Engineering a nanobody against a ThiamineS protein

A protein surface rich in charged and polar groups is already well served by water, and a binder must repay the cost of displacing that water. The site on the ThiamineS protein from Eubacteriales posed this problem: its helices and loops mixed acidic side chains with glutamines, a few basic residues and some hydrophobic ones. All structures and binding effects described here were computed, and none was measured.

The target sequence: MDKPDRIRVFIRYLGVVRLLSGRRGDILEFSQPVTVARVLQHLEELLPDPVFKEVDRQTLVLSPEPGAPGMALRIPDDQDKMVHNGNCLTVVTPVTGG

The starting nanobody: QVQLVESGGGLVQAGDSLTLSCAASGRSLSYYNMGWFRQHPGKEREFVASISASDGSTYYADSVKGRFTISRDDVKNMVYLQMNSLKPEDTAVYYCAAQSKLLDPLARGYYQYWGQGTQVTVSS

Predicted starting complex, target first:
Amino acid sequence: MDKPDRIRVFIRYLGVVRLLSGRRGDILEFSQPVTVARVLQHLEELLPDPVFKEVDRQTLVLSPEPGAPGMALRIPDDQDKMVHNGNCLTVVTPVTGG
Amino acid sequence: QVQLVESGGGLVQAGDSLTLSCAASGRSLSYYNMGWFRQHPGKEREFVASISASDGSTYYADSVKGRFTISRDDVKNMVYLQMNSLKPEDTAVYYCAAQSKLLDPLARGYYQYWGQGTQVTVSS
Repeated sequence: MDKPDRIRVFIRYLGVVRLLSGRRGDILEFSQPVTVARVLQHLEELLPDPVFKEVDRQTLVLSPEPGAPGMALRIPDDQDKMVHNGNCLTVVTPVTGG
Repeated sequence: QVQLVESGGGLVQAGDSLTLSCAASGRSLSYYNMGWFRQHPGKEREFVASISASDGSTYYADSVKGRFTISRDDVKNMVYLQMNSLKPEDTAVYYCAAQSKLLDPLARGYYQYWGQGTQVTVSS
């Protein structure tokens, strides 16, 4: 097999995690395509503990690229879904009508 | 980053009991599902037991079910493996490991923090 190229995974924060982290997103780099679980492990290392603790309460949406329509993930059920170069994981606070 | 240190290994006879301890430092265990793995000479590490951070659910390999019990004490930041009715085939280096509490405790490939291991030897 050829040596894998580096891949970039875009992270978007919409809602509580954006407020707590103070930023709109992150770019993660990997040596090969990775699973959603691996992305979450990297986010845990990147984000301060109080911020990452809130990720458990958020909706995760995986999309082909930033801004594209995506698929809501169910963790841990979807933890092994593959994430490829250019894909975006959006961490969004669910909105509940009153 | 969590650091994990196992203790309690040793030489025992078949039928004996032994308790392994895993001391965690640097971060609260409340962030982690915890597991015990073991490695027989010349073999790959295999899953032994795990315990969920979220609800305390426990999981066991078939080969140890009914004999081993995993537990955690988040106040003391400790994880334990009680091993009863030990057999020579339980001889291995035992490792404590941690993974994000967001993940499936049975997802054995996602344990990312590891102790150095403690030797358990069971003679016949």

Residues were numbered sequentially along each chain, without an antibody numbering scheme. The nanobody met the target through its CDR1 and CDR3 loops. Each candidate carried one swap and was compared with the parent, the best design up to that point.

The first swap was Q to E at position 112 in CDR3, where glutamine hydrogen-bonded to target Q41 and E45. Compared with the parent, the candidate showed a predicted loss of affinity. It could not be placed reliably on the target, perhaps because the new carboxylate repelled E45.

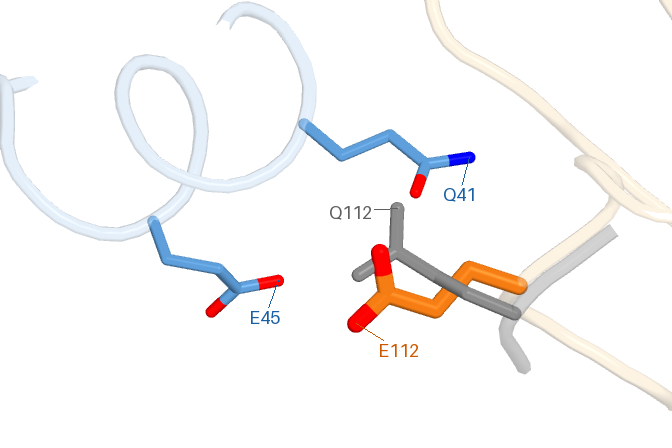
Q to E at position 112 beside target Q41 and E45, with the old side chain gray, the new one orange and target residues blue. In every panel, a dashed line is a polar contact in that particular model; some don't hold up in repeat predictions, and the text doesn't count them.

K to R at position 101 in CDR3 replaced a lysine that only grazed target D56. This was likely an improvement, and the candidate became the parent. Arginine formed a salt bridge with D56, probably because its broad guanidinium group reached the carboxylate more easily.

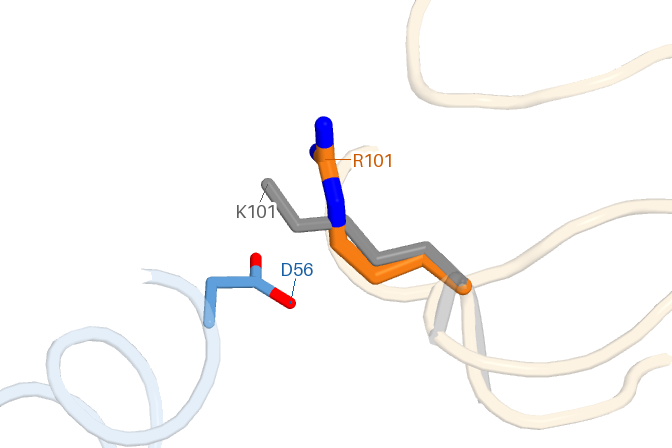
K to R at position 101, with target D56.

A to I at position 107 changed a CDR3 alanine in marginal contact with target Q79. The swap was expected to lower affinity sharply. No dependable binding arrangement emerged, suggesting that the loop had little room for a branched side chain.

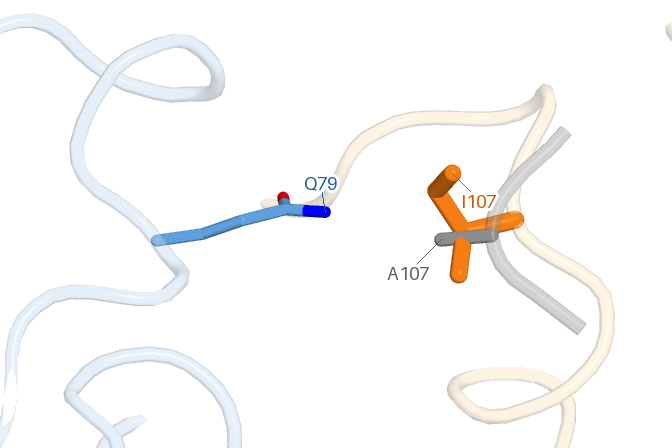
A to I at position 107, with target Q79.

S to N at position 100 in CDR3 replaced a serine hydrogen-bonded to target E44. Predicted affinity rose, and the swap was carried forward. Asparagine bonded to the backbone of target L40 and lay against F52, so its longer reach may have seated the loop better. Binder Y31, Y32 and L102 also gained contacts with target K53, E44 and L40, respectively.

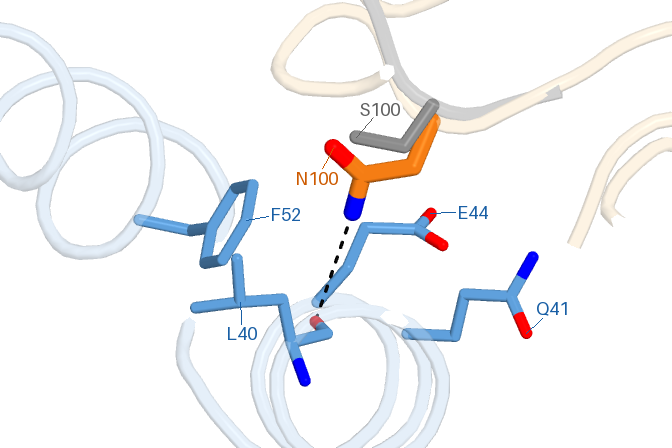
S to N at position 100, with target L40, Q41, E44 and F52.

Next came Y to F at position 110 in CDR3. The tyrosine hydrogen-bonded to target T35 and D80, rested against A37, R38 and Q79, and bonded to Q41 through its backbone. The swap was likely a major setback. The modelled complex became uncertain, and since phenylalanine lacks only the hydroxyl, that group's bonds were probably important.

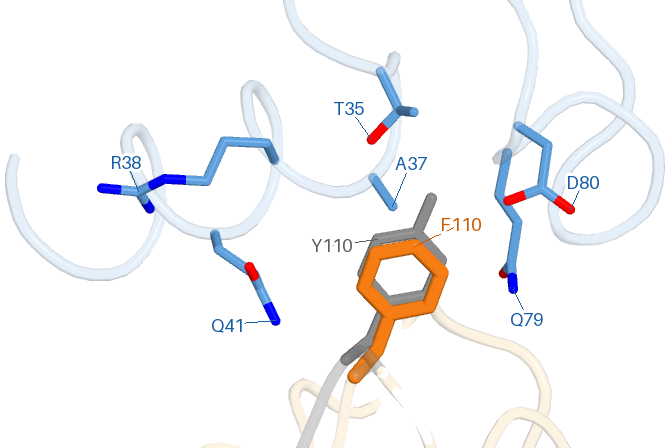
Y to F at position 110, with target T35, A37, R38, Q41, Q79 and D80.

R to G at position 27 in CDR1 replaced an arginine that formed salt bridges with target E44 and D49 and bonded to the E44 backbone. Affinity was expected to fall steeply. Glycine scarcely reached D49, and a new hydrogen bond from binder Y113 to target E44 apparently could not replace the lost charge pairing.

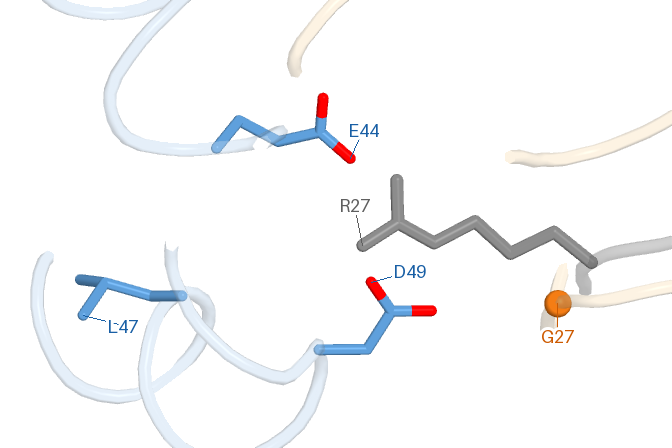
R to G at position 27, with target E44, L47 and D49.

Y to K at position 31 changed a CDR1 tyrosine lying against target D49 and K53. The candidate showed lower predicted affinity than the parent, even though lysine formed salt bridges with target E44 and D49 and binder Y113 gained a bond to E44. The contacts alone did not explain this, although dehydrating a charge near target K53 may have been costly.

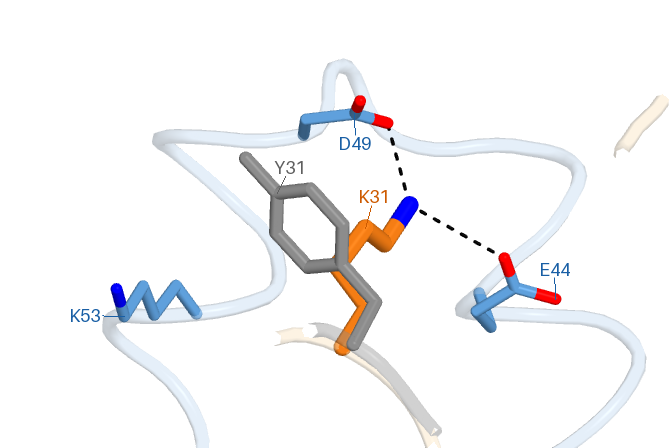
Y to K at position 31, with target E44, D49 and K53.

A to P at position 107 revisited the alanine at the edge of target Q79. This was likely a large step backward, and no reliable placement was found. Proline restricts the backbone and, like isoleucine, adds bulk, so both may have disturbed a loop shape that alanine allowed.

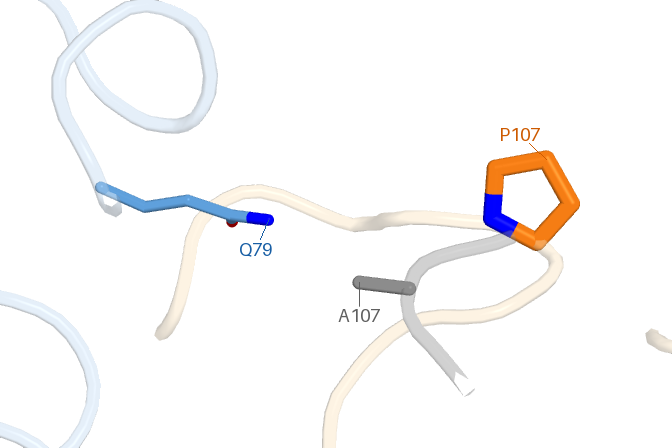
A to P at position 107, laid onto the parent's pose, with target Q79.

Y to W at position 32 in CDR1 replaced a tyrosine hydrogen-bonded to target E44. The swap was expected to lower affinity. Tryptophan leaned against E44 without that bond, while binder Q112 gained one to the same glutamate. The tyrosine hydroxyl was probably a better-placed donor than the indole nitrogen.

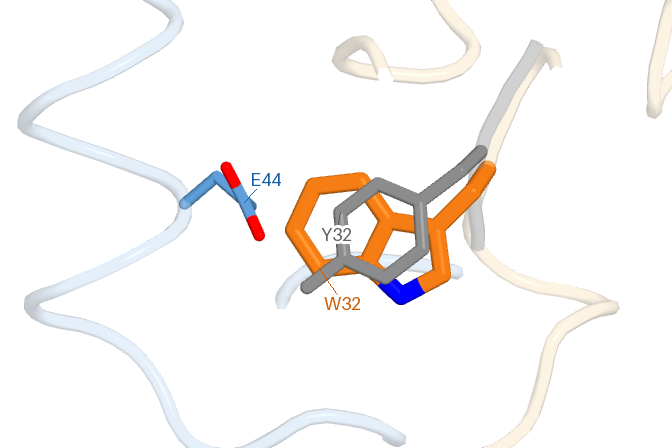
Y to W at position 32, with target E44.

Y to I at position 113 changed a CDR3 tyrosine hydrogen-bonded to target E45. The candidate showed a large loss of computed affinity. Isoleucine made no lasting target contact, and binder Q112 also lost its bond to E45, suggesting that the tyrosine both engaged the acid and supported its neighbor.

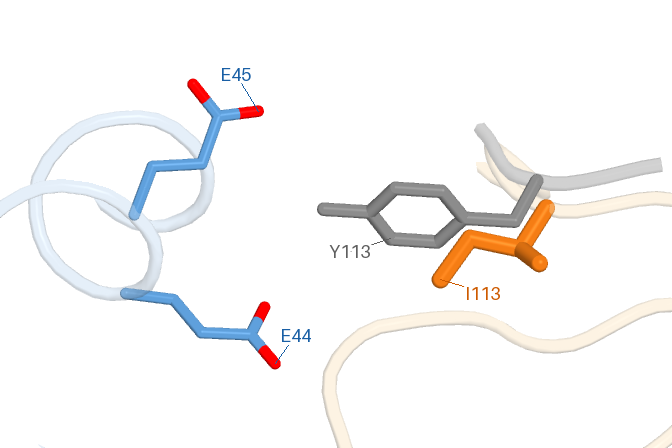
Y to I at position 113, with target E44 and E45.

Y to L at position 31 returned to the tyrosine resting on target D49 and K53. This was likely a large improvement, and the candidate became the parent. Leucine kept both contacts, while binder R27 gained a hydrogen bond to the backbone of target L47, and the backbone of binder S28 gained one to target D49. A compact, uncharged side chain may have let CDR1 settle more snugly than tyrosine or lysine did.

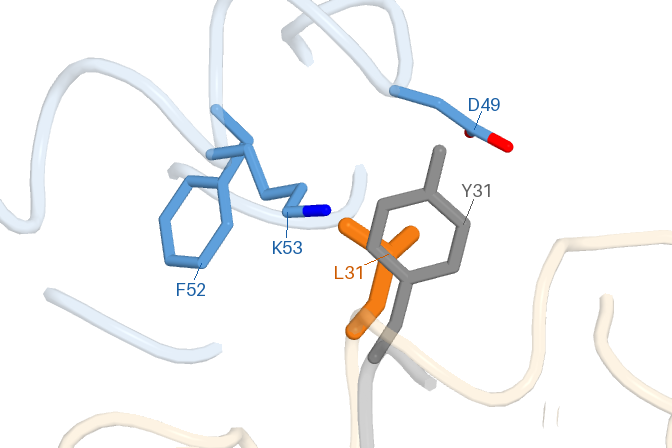
Y to L at position 31, with target D49, F52 and K53.

L to K at position 103 replaced a CDR3 leucine nestled against target A37, Q41 and Q79. The swap was expected to weaken binding greatly. No trustworthy complex emerged, plausibly because it put a charge where a nonpolar side chain had been sheltered.

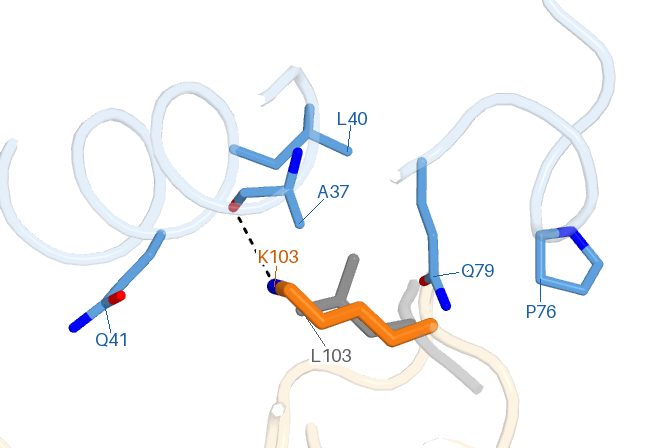
L to K at position 103, with target A37, L40, Q41, P76 and Q79.

L to V at position 103 changed the same leucine beside target A37, Q41 and Q79. Predicted affinity fell far below the parent's. Valine touched only A37, suggesting that this position needed length as well as hydrophobicity.

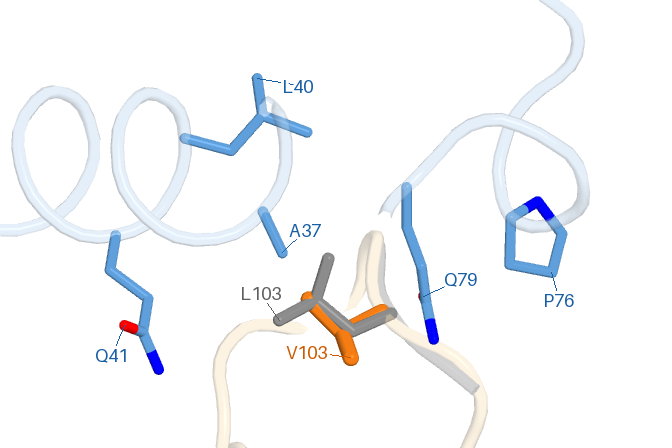
L to V at position 103, with target A37, L40, Q41, P76 and Q79.

R to L at position 27 replaced the arginine that paired with target E44 and D49 and now bonded to the backbones of E44 and L47. It was likely a severe setback. Leucine found no stable contact, and binder S28 lost its bond to target D49, although binder Q112 gained one to E44. Together with the glycine result, this suggested that bulk could not substitute for charge and hydrogen bonding.

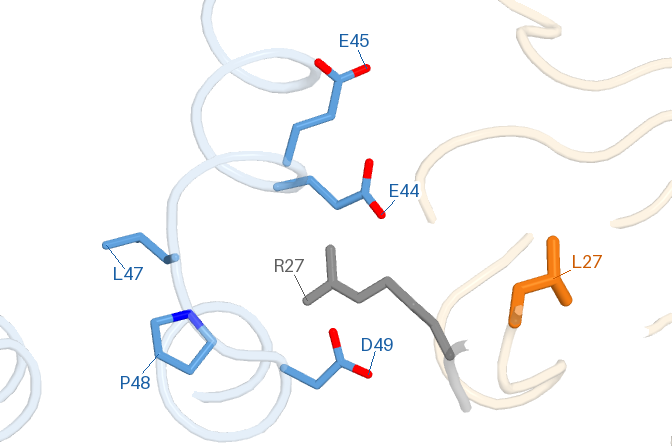
R to L at position 27, with target E44, E45, L47, P48 and D49.

Y to F at position 110 recurred in the newer parent, where tyrosine still bonded to target T35 and D80 and kept its other contacts. The swap was again expected to lower affinity sharply. Phenylalanine retained contact with target A37 and Q79 and the backbone bond to Q41, but lost T35, R38 and D80. Binder S28 and G109 also lost their backbone bonds to the target, so the hydroxyl may have helped align the wider interface.

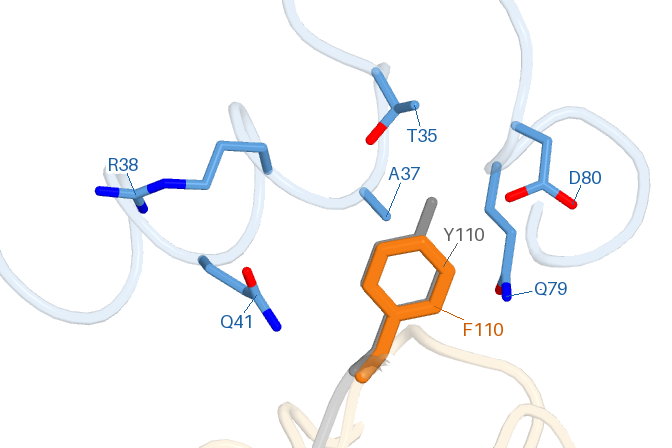
Y to F at position 110, with target T35, A37, R38, Q41, Q79 and D80.

N to V at position 100 changed the asparagine that bonded to the backbone of target L40 and touched F52. The candidate showed a loss of predicted affinity. Valine touched target Q41, E44 and F52, but binder L102 lost its contact with F52. The added packing apparently did not repay the missing hydrogen bond.

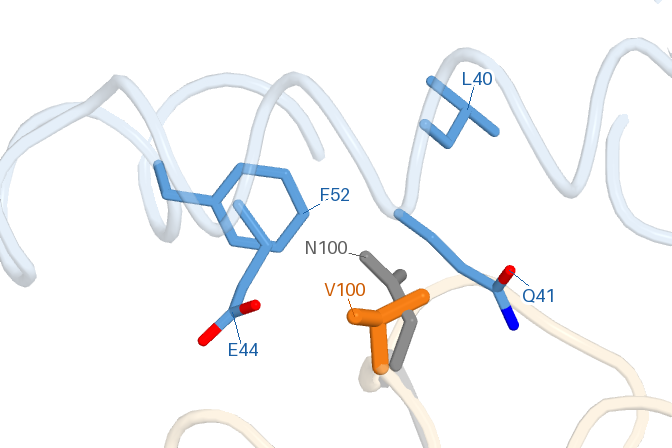
N to V at position 100, with target L40, Q41, E44 and F52.

N to W at position 100 replaced the same asparagine at target L40 and F52. This was likely a major setback. Tryptophan lay against target L40, F52 and V55 without the hydrogen bond, while binder L102 lost contact with L40 and F52 and binder S28 lost its bond to target D49. The large ring probably crowded L102 out of place.

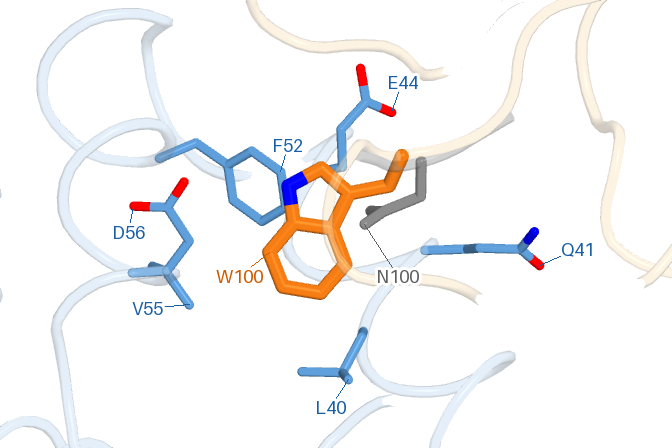
N to W at position 100, with target L40, Q41, E44, F52, V55 and D56.

The best design combined K to R at position 101, S to N at position 100 and Y to L at position 31. It was predicted to bind far better than the starting nanobody, with a confidently modelled interface.

Its sequence: QVQLVESGGGLVQAGDSLTLSCAASGRSLSLYNMGWFRQHPGKEREFVASISASDGSTYYADSVKGRFTISRDDVKNMVYLQMNSLKPEDTAVYYCAAQNRLLDPLARGYYQYWGQGTQVTVSS

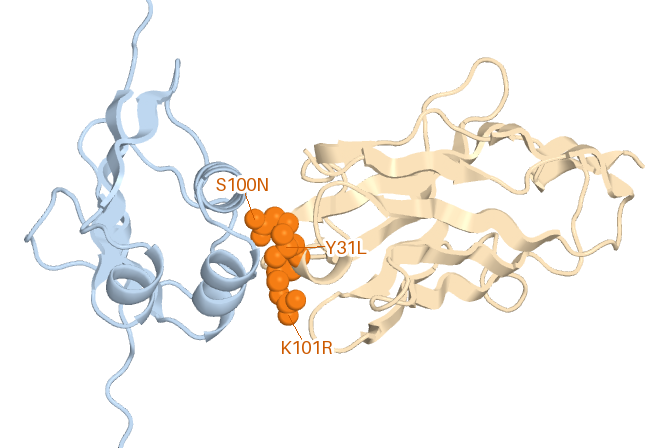
The final complex, with the target pale blue, the binder pale orange and side chains that differ from the start as orange spheres.

The predictions favored a binder that met the target's acids with well-placed charges and hydrogen-bond donors. Binder R27 paired with target E44 and D49, and binder R101 with target D56. Tyrosines at binder positions 32 and 113 served target E44 in the final model, while the hydroxyl of binder Y110 engaged target T35 and D80. Elsewhere, the predictions favored close fit in the binder: leucine at positions 31 and 103, a small alanine at 107, a neutral glutamine at 112 and an asparagine at 100 able to reach the target's backbone.

They disfavored removing the arginine at 27 or the tyrosine hydroxyls, placing an acid at 112 or lysine at 31 or 103, shortening the side chain at 103, and introducing bulkier nonpolar residues at 100 or 107. New contacts alone did not ensure higher predicted affinity, and the largest gain came from a swap that kept its own contacts while its neighbors made new ones.